# Fitting a nanobody to the helical face of a UPF0033 domain

A lysine, flanked by leucines on one side and further basic residues on the other, marked the binding site on this target, a UPF0033 domain-containing protein from Hyphomicrobiales. The binder was a nanobody (VHH). Every complex described here was modelled, and every binding outcome was predicted from those models rather than measured.

Target sequence: MENHRQLISDQENTPVYDLRGLKCPLPVLKTRNRLEKMASGALLWVEATDPLSGIDLPHFCVQEGHSLIAQEREGTLHRFLIRRK

Starting nanobody: DVQLVESGGGLVQPGGSLRLSCAASGFTINDYIMGWFRQAPGKEREFIGAIMPNGDLAYYAVSEKGRFTISRDNSKNTLYLQMNSLRPEDTAVYYCAAIGDDPDSPSGEEDIYWGQGTLVTVSS

Predicted structure:
Amino acid sequence: MENHRQLISDQENTPVYDLRGLKCPLPVLKTRNRLEKMASGALLWVEATDPLSGIDLPHFCVQEGHSLIAQEREGTLHRFLIRRK
Amino acid sequence: DVQLVESGGGLVQPGGSLRLSCAASGFTINDYIMGWFRQAPGKEREFIGAIMPNGDLAYYAVSEKGRFTISRDNSKNTLYLQMNSLRPEDTAVYYCAAIGDDPDSPSGEEDIYWGQGTLVTVSS
């Protein structure tokens, strides 16, 4: 109950970074730059349409130590919920 | 007023080299990801490479195979592209871009500022 309510609240308040239309490596570069300006533990949704984003953004999170909380795909649209380290 | 001006384009023979410059005015490039793109007639704009604000990390398109080097000189507010071993397929208009990080921008493409372009022709 509380975990479900917390997840809904976190998702509803999370800013969305629209990186659709950008090709590799721009989604990773812009995501890195944005996350550096955010506080530790803050959440960010990233939206991208480059097919390589499905590999590149998860890999970026592992390499830098960020948490990939969720990943969604709707056709060519990839959505990534990232928690800043 | 915000402006990016590319220079250094021209006619060069295959195998030759060119160095492109992109001078910024009306803003400082210090906090921007700076990038190079190109567009051949009838084709979509193609990514060449980008360099992070601190200058320590550069990214390149795989197709360049190490022939191109991006550098930035924040003290001169200028971005550079060194192109070596040029080929006819490198013929294009080359664009400098300042890649913004405005959280209020509706999309990532809308906070990219483009230069006017400089023509590079590679032909014997």
């Amino acid at each position: 109950m509380e975990n479900h309510r917390q997840l809904i609240s976190d998702q509803e308040n999370t800013p969305v970074y629209d990186l659709r239309g950008l090709k590799c490596p721009l989604p990773v570069l812009k995501t890195r730059n944005r996350l550096e300006k955010m506080a530790s533990g803050a959440l960010l949704w990233v939206e991208a349409t480059d097919p390589l984003s499905g590999i590149d953004l998860p890999h970026f999170c592992v390499q830098e130590g960020h948490s990939l909380i969720a990943q969604e795909r709707e056709g060519t649209l990839h959505r990534f919920l990232i928690r800043r380290k | 007023d915000v402006q990016l001006v590319e220079s250094g384009g021209g006619l060069v023979q295959p195998g030759g080299s060119l160095r492109l410059s992109c001078a910024a005015s009306g803003f400082t490039i210090n906090d921007y990801i700076m990038g190079w793109f190109r567009q051949a007639p009838g084709k979509e704009r193609e990514f060449i490479g980008a360099i992070m604000p601190n200058g320590d990390l550069a990214y390149y398109a795989v197709s360049e195979k190490g022939r191109f080097t991006i550098s930035r000189d924040n003290s001169k507010n200028t971005l550079y592209l060194q192109m070596n071993s040029l080929r006819p397929e490198d013929t294009a208009v080359y664009y400098c871009a300042a890649i913004g990080d405005d959280p209020d921008s509706p999309s990532g493409e809308e906070d990219i500022y483009w230069g006017q372009g400089t023509l590079v022709t590679v032909s014997s």

Residues are numbered sequentially along each chain, not by an antibody scheme. That lysine, target K30, initially met the binder's CDR3, packing against I99, hydrogen bonding to the G100 backbone and forming a salt bridge with D111. Nearby, binder D101 paired with target R34 and K37 and hydrogen bonded to target Y17. The binder's I33, M52 and Y59 covered target L29, R32 and N33, while its framework residues F37 and F47 rested on target L26 and P25.

Each variant was built on and compared with the current lead, the best design up to that point.

## The loops along the target's basic helix

Pairing I99L with D101E in CDR3 gave a predicted loss of affinity. The variant could not be placed reliably on the target, so its contacts were unknown. Both mutations preserved chemical character, which suggested that branching beside target K30, or the acid's reach toward target R34 and K37, mattered.

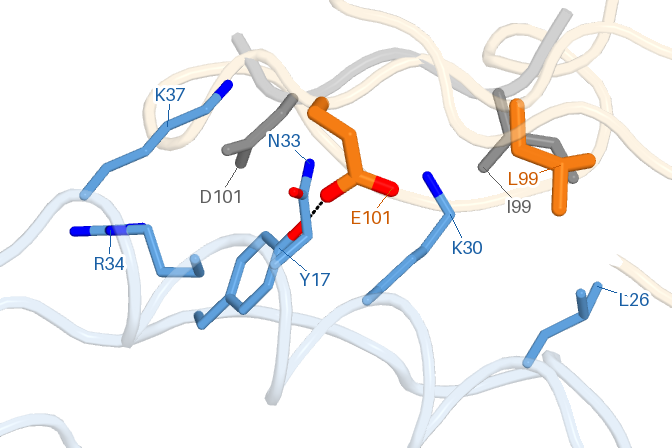
Binder mutations I99L and D101E near target K30, R34 and K37, with old side chains gray, new ones orange and target residues blue. These views use one predicted model apiece and draw its polar contacts as dashes; only those that persist from model to model count as bonds in the text.

D31S in CDR1 and M52Y in CDR2 left predicted affinity about level. The serine gave up a marginal contact with target N33. The tyrosine spread across target L29, R32 and N33, where methionine had packed only on R32, but binder Y59 lost its hydrogen bond to that arginine. Gains and losses may have cancelled, and the starting design remained the current lead.

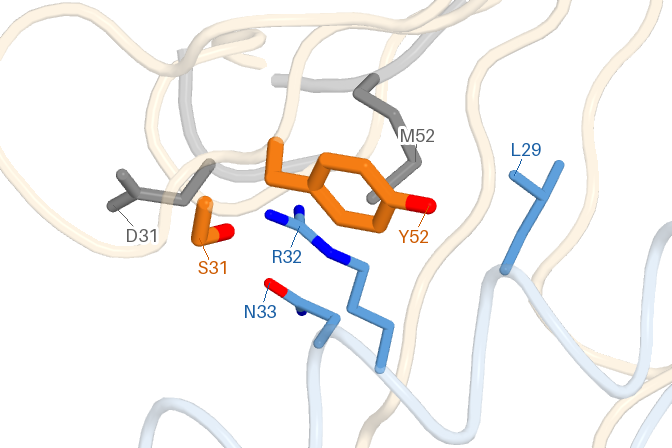
Binder mutations D31S and M52Y with target L29, R32 and N33.

With I33W in CDR1 and D101Q in CDR3, predicted affinity fell sharply. No dependable binding geometry emerged. Tryptophan may have been too bulky for the isoleucine's place against target L29 and N33, while glutamine lacked the charge for the aspartate's salt bridges. Either could have been responsible.

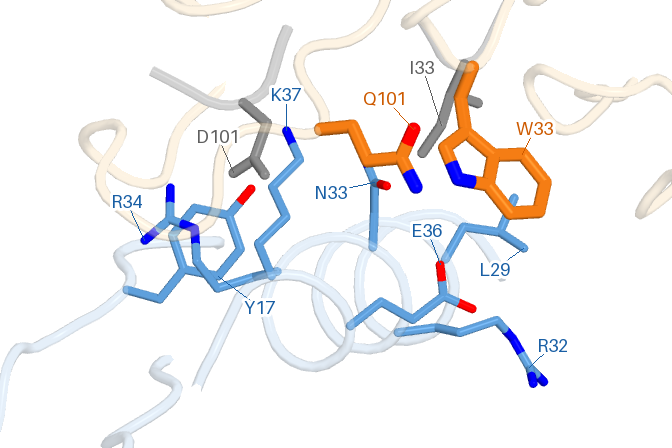
I33W and D101Q laid onto the earlier design's pose, beside target L29, N33, R34 and K37.

The CDR2 mutations L57A and Y59N made little difference to predicted binding. The leucine had only grazed target R32, and alanine made no lasting contact. Asparagine surrendered the tyrosine's packing on target L29 and its hydrogen bond to R32, so those interactions appeared dispensable.

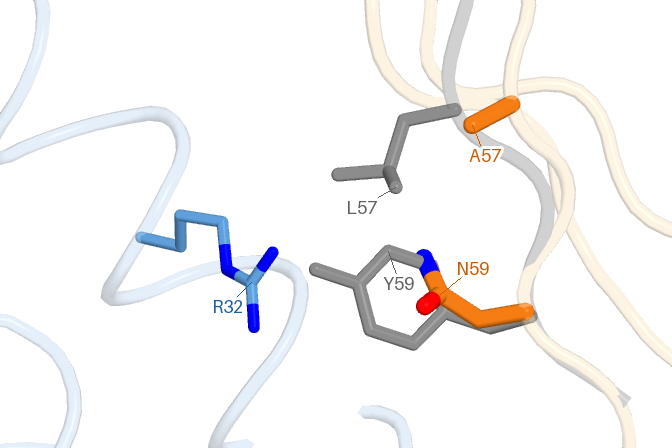
L57A and Y59N beside target R32, with the old binder laid onto the new pose.

## CDR3 at the target's strand and adjoining loop

G108K and E109I, both in CDR3, scored about the same as the current lead. The glycine's backbone hydrogen bond with target D18 disappeared, as did the glutamate's faint contact with target G21 and L22. Neither replacement engaged the target steadily, suggesting that this stretch contributed little in the starting design.

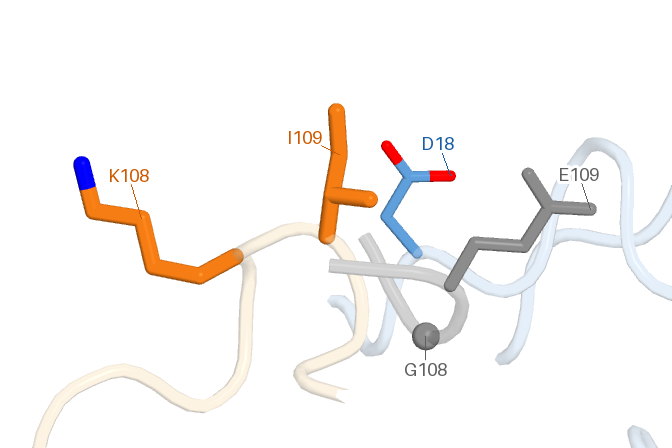
G108K and E109I near target D18, with the old binder superimposed on the new pose.

Combining A58K in CDR2 with E109L in CDR3 was also predicted to be neutral. Binder position 58 stayed clear of the target. The new leucine settled against target L19 and L22, a reasonable hydrophobic match, and backbone hydrogen bonds appeared from binder P106 to target D18 and from binder D101 to target K37. The contacts did not explain why no benefit followed.

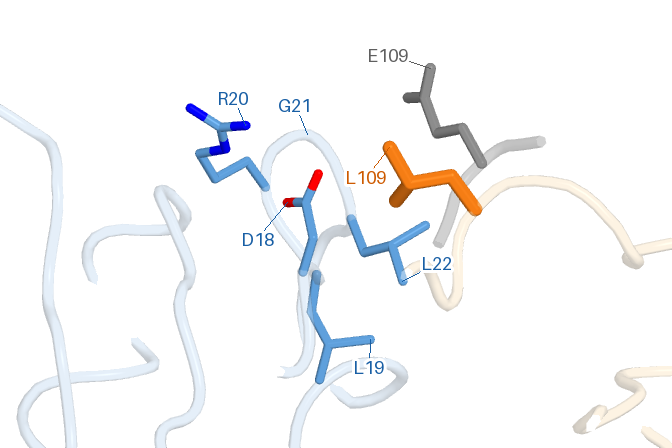
E109L beside target D18, L19 and L22.

## CDR3 over the central lysine

I99E with D102E was predicted to weaken binding greatly. The original isoleucine had lain against target K30, while the aspartate had only brushed target R34. An acid beside a lysine might look attractive, but the model found no convincing complex. Lysine also has a long hydrocarbon stem, and a nonpolar neighbour may have suited that stem better.

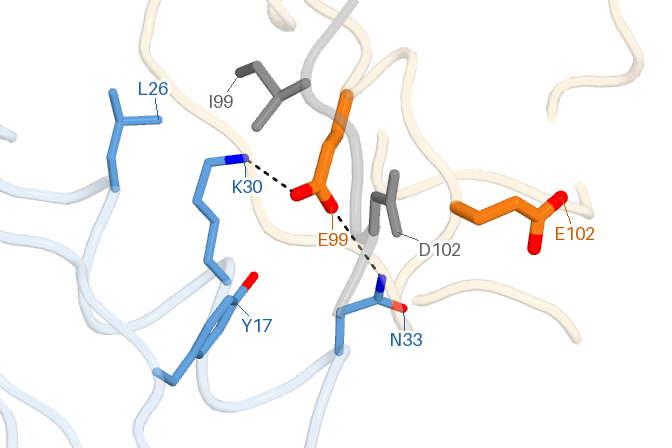
I99E and D102E with target Y17, L26, K30 and N33.

The variant carrying I99W and P103Q was far inferior by the score. Its placement was uncertain, leaving no new contacts to interpret. Tryptophan may have overfilled the space beside target K30, although replacing the proline, which scarcely reached target R34, could also have loosened CDR3.

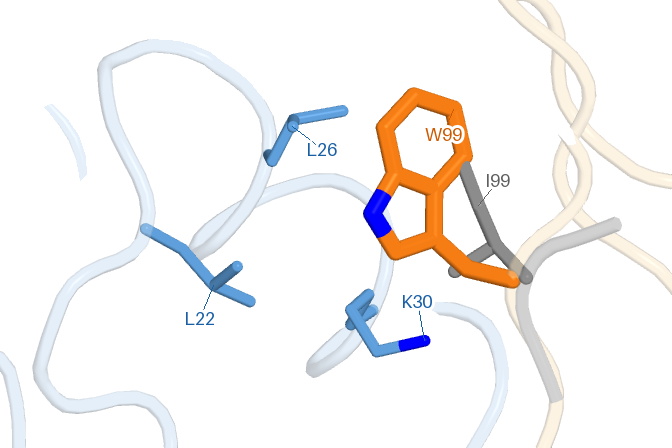
I99W among target L22, L26 and K30.

## The flanks of the site

G55S in CDR2, together with E109L, produced no clear change in predicted affinity. Neither glycine nor serine at binder position 55 held a target contact. Leucine again replaced the glutamate's glancing touch with packing on target L19 and L22, and the same backbone bonds to target D18 and K37 appeared, again without an advantage.

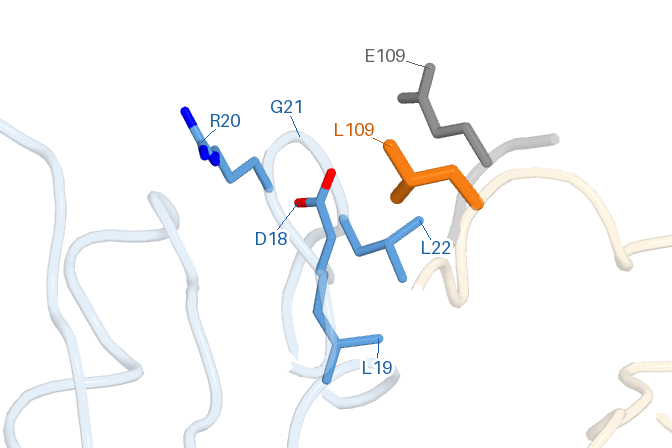
E109L alongside the target segment from D18 to L22.

Predicted binding held steady with M52Y in CDR2 and S107D in CDR3. Tyrosine kept the methionine's contact with target R32 and added L29, while aspartate lost the serine's light touch on target D18. Target R32 gained a salt bridge with binder D56 but lost its hydrogen bond with binder Y59, plausibly an even trade.

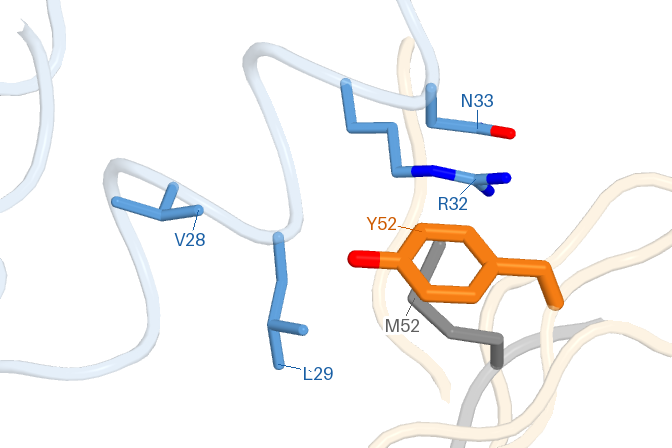
M52Y beside target V28, L29, R32 and N33.

## CDR3 against the basic patch

A large predicted loss followed I99G and P103M. The nanobody had no trustworthy pose. Glycine removed the side chain that had covered target K30, and methionine replaced the rigid proline near target R34. Lost packing and a more flexible loop were both plausible causes.

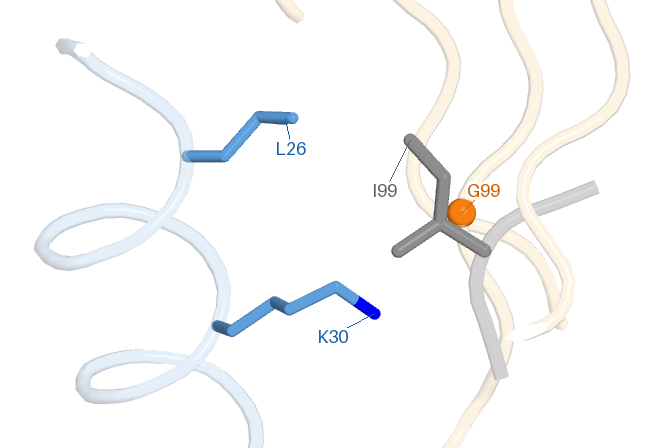
I99G next to target L26 and K30.

D101K with P103Q was expected to reduce affinity. Although no reliable complex was obtained, the likely difficulty was a positive charge where aspartate had paired with target R34 and K37. The proline's contact with that arginine had been slight, but its effect could not be separated.

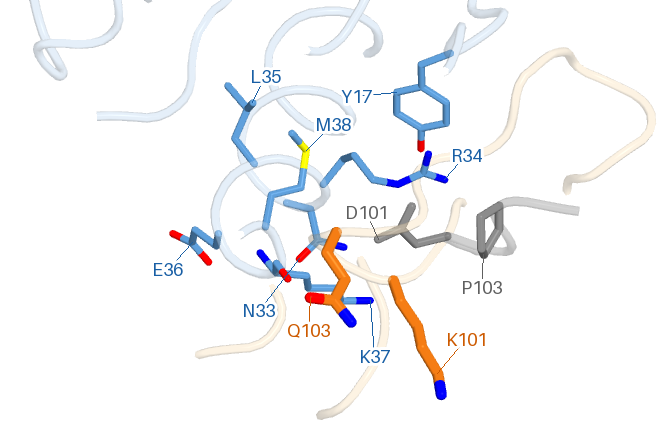
D101K and P103Q laid onto the earlier design's pose, near target Y17, R34 and K37.

Predicted affinity dropped steeply when I99E was joined by D101Y. Together they removed the hydrophobic partner of target K30 and the acidic partner of target R34 and K37, and the binding arrangement was left unresolved. The starting design was still the current lead.

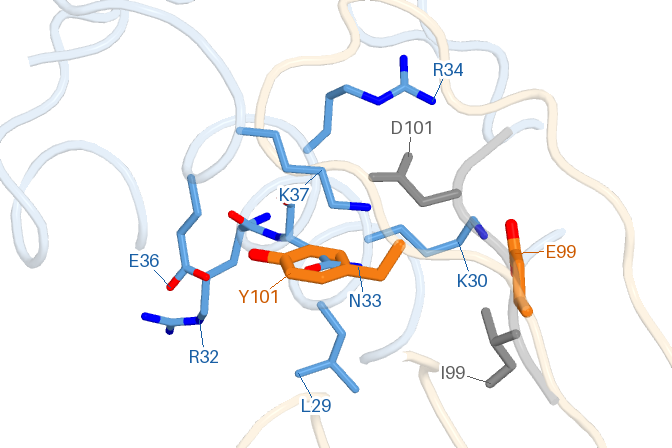
I99E and D101Y overlaid on the earlier design's pose, with target K30, N33, R34 and K37.

## CDR2 and CDR3 across helix and strand

P53T in CDR2 and G108A in CDR3 were predicted to strengthen binding. Proline had hardly reached target N33, whereas threonine packed against it and made both side-chain and backbone hydrogen bonds. Unlike proline, threonine offers a hydroxyl and a backbone NH. Alanine exchanged the glycine's backbone bond with target D18 for packing on target L19 and L22, a suitable setting for a methyl group. Elsewhere, binder Y59 lost its bond to target R32, and binder D56 approached the like-charged target E36. Either mutation could have supplied the gain, and both were carried forward in the current lead.

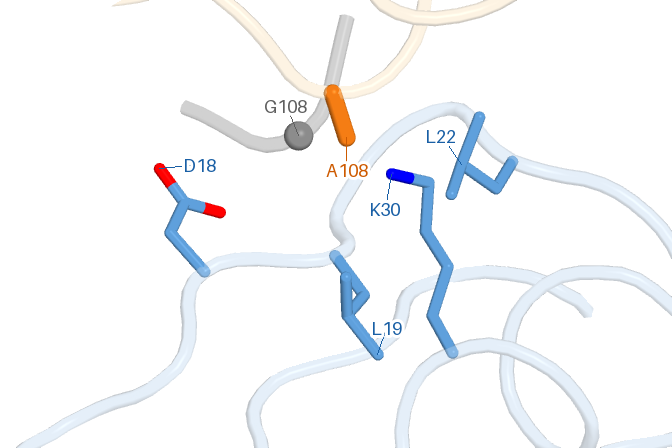
G108A with target D18, L19, L22 and K30.

On this new background, D101K and E109D brought a large predicted loss. Lysine merely skimmed target N33, forfeiting the aspartate's hydrogen bond to target Y17 and salt bridges with R34 and K37. The shorter acid at binder position 109 no longer reached target L22, and binder T53 lost part of its hold on target N33. Charge reversal beside a basic patch was again a likely contributor.

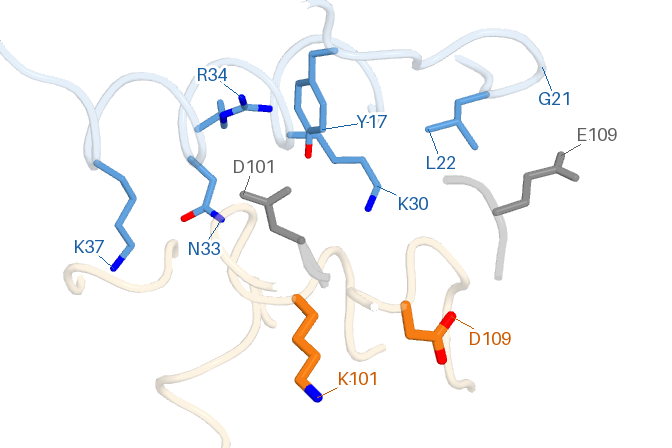
D101K and E109D with target Y17, L22, N33, R34 and K37.

G100D, combined with the reversion A108G, was inferior by the score. The backbone bond from binder position 100 to target K30 survived, but the nanobody shifted, and packing was lost between binder I99 and target K30 and between binder T53 and target N33. Glycine retained only a trace of the alanine's contact with the target's loop leucines. Either the added side chain or the missing methyl could have caused the shift.

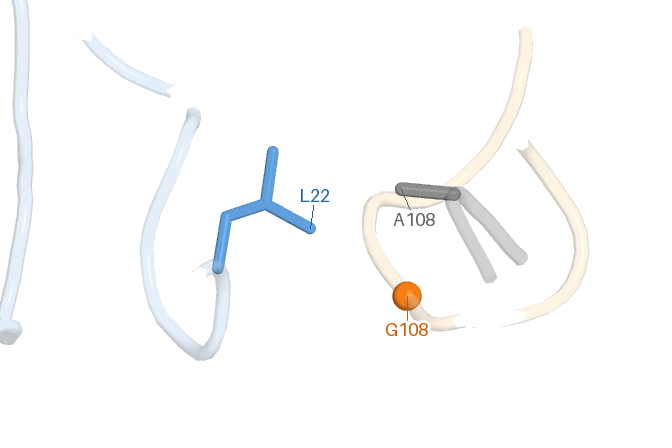
A108G near target L22, with the old binder laid onto the new pose.

L57N in CDR2 and G100L in CDR3 lowered predicted affinity. Asparagine, like the leucine before it, only grazed target R32. The backbone bond to target K30 again persisted while the pose moved. Binder Y59 gained packing on target V28 and F60, but binder I99 left target K30 and binder D101 lost its salt bridge with target R34. Both replacements of G100 had thus accompanied a shift, suggesting little room for a side chain there.

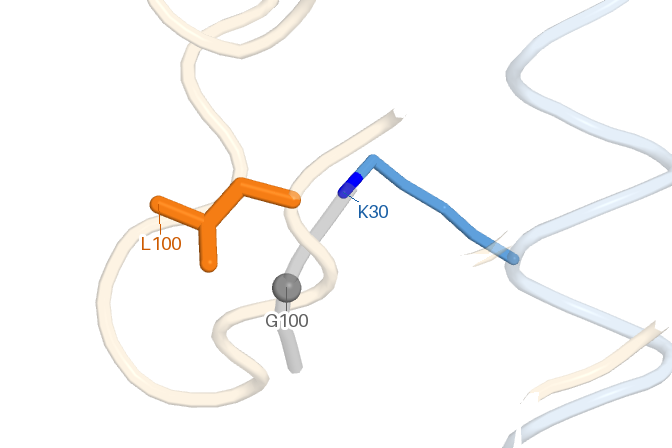
G100L beside target K30.

T53Q and A108L were expected to reduce affinity severely. No credible pose remained. Glutamine may have been too long to reproduce the threonine's bonds to target N33, or leucine may have crowded target L19 and L22. Bulk at binder position 108 was not a sufficient explanation, since lysine had been tolerated there in another background.

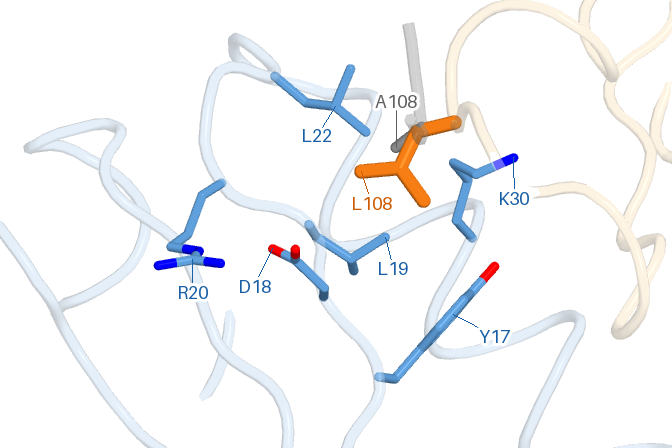
A108L among target D18, L19, L22 and K30.

With L57K in CDR2 and P106S in CDR3, predicted affinity rose. Lysine gave up the leucine's marginal contact with target R32. Serine formed a backbone-to-backbone hydrogen bond with target D18, where the current lead's proline had made no steady contact. Proline had managed such a bond in the neutral E109L variants, however, so this alone was an uncertain explanation. Binder T53 gained a hydrogen bond to target K37, binder M52 packed on target E36, and the close approach between binder D56 and that glutamate disappeared. These changes may have outweighed the lost packing of binder I33 on target L29 and binder I99 on target K30. Both mutations were kept, with neither isolated as the cause.

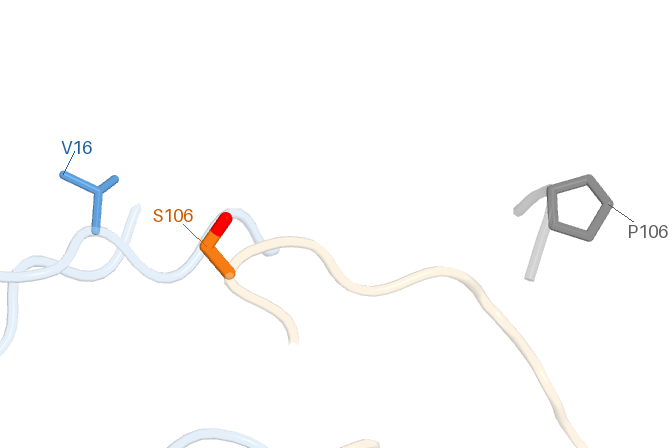
P106S near target V16, with the old binder superimposed on the new pose.

## The whole interface

The best design carried P53T, L57K, P106S and G108A. It was far superior to the start by the score, and its interface was modelled with confidence.

Final nanobody: DVQLVESGGGLVQPGGSLRLSCAASGFTINDYIMGWFRQAPGKEREFIGAIMTNGDKAYYAVSEKGRFTISRDNSKNTLYLQMNSLRPEDTAVYYCAAIGDDPDSSSAEEDIYWGQGTLVTVSS

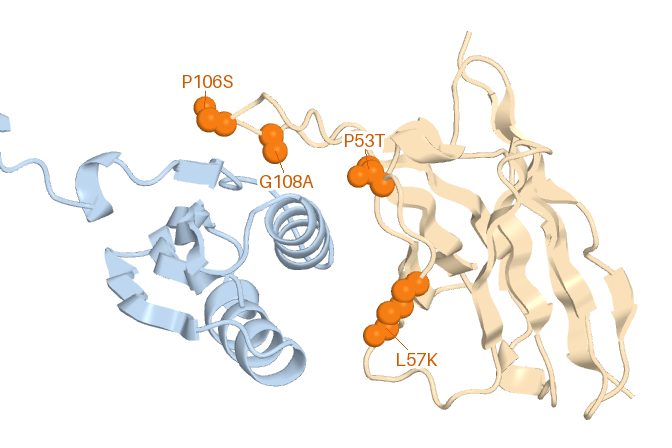
The final complex, with the target pale blue, the binder pale orange and side chains that differ from the start shown as orange spheres.

At the centre, the predictions favored keeping the binder's I99, G100 and D101: a medium-sized branched hydrophobe, a glycine and a short acid. In the final model, the isoleucine lay on target L26, the glycine backbone bonded to target K30, and the aspartate paired with target R34 while hydrogen bonding to target Y17 and N33. Around them, binder I33, F37 and F47 supplied nonpolar cover for the target helix.

On either side, the predictions favored small residues that allowed close backbone contact. Binder T53 hydrogen bonded to target N33 and K37, while binder S106 and A108 both bonded to the backbone of target D18, with the alanine now resting against target K30. Binder positions 52, 57, 59 and 109 accepted quite different side chains, and extra packing at 52 or 109 brought no evident reward.

Because the mutations came in pairs, these preferences remained inferences. Within that limit, the predictions favored avoiding any replacement of binder I99, a side chain at position 100, loss or reversal of the charge at 101, and larger residues at 53 and 108 together.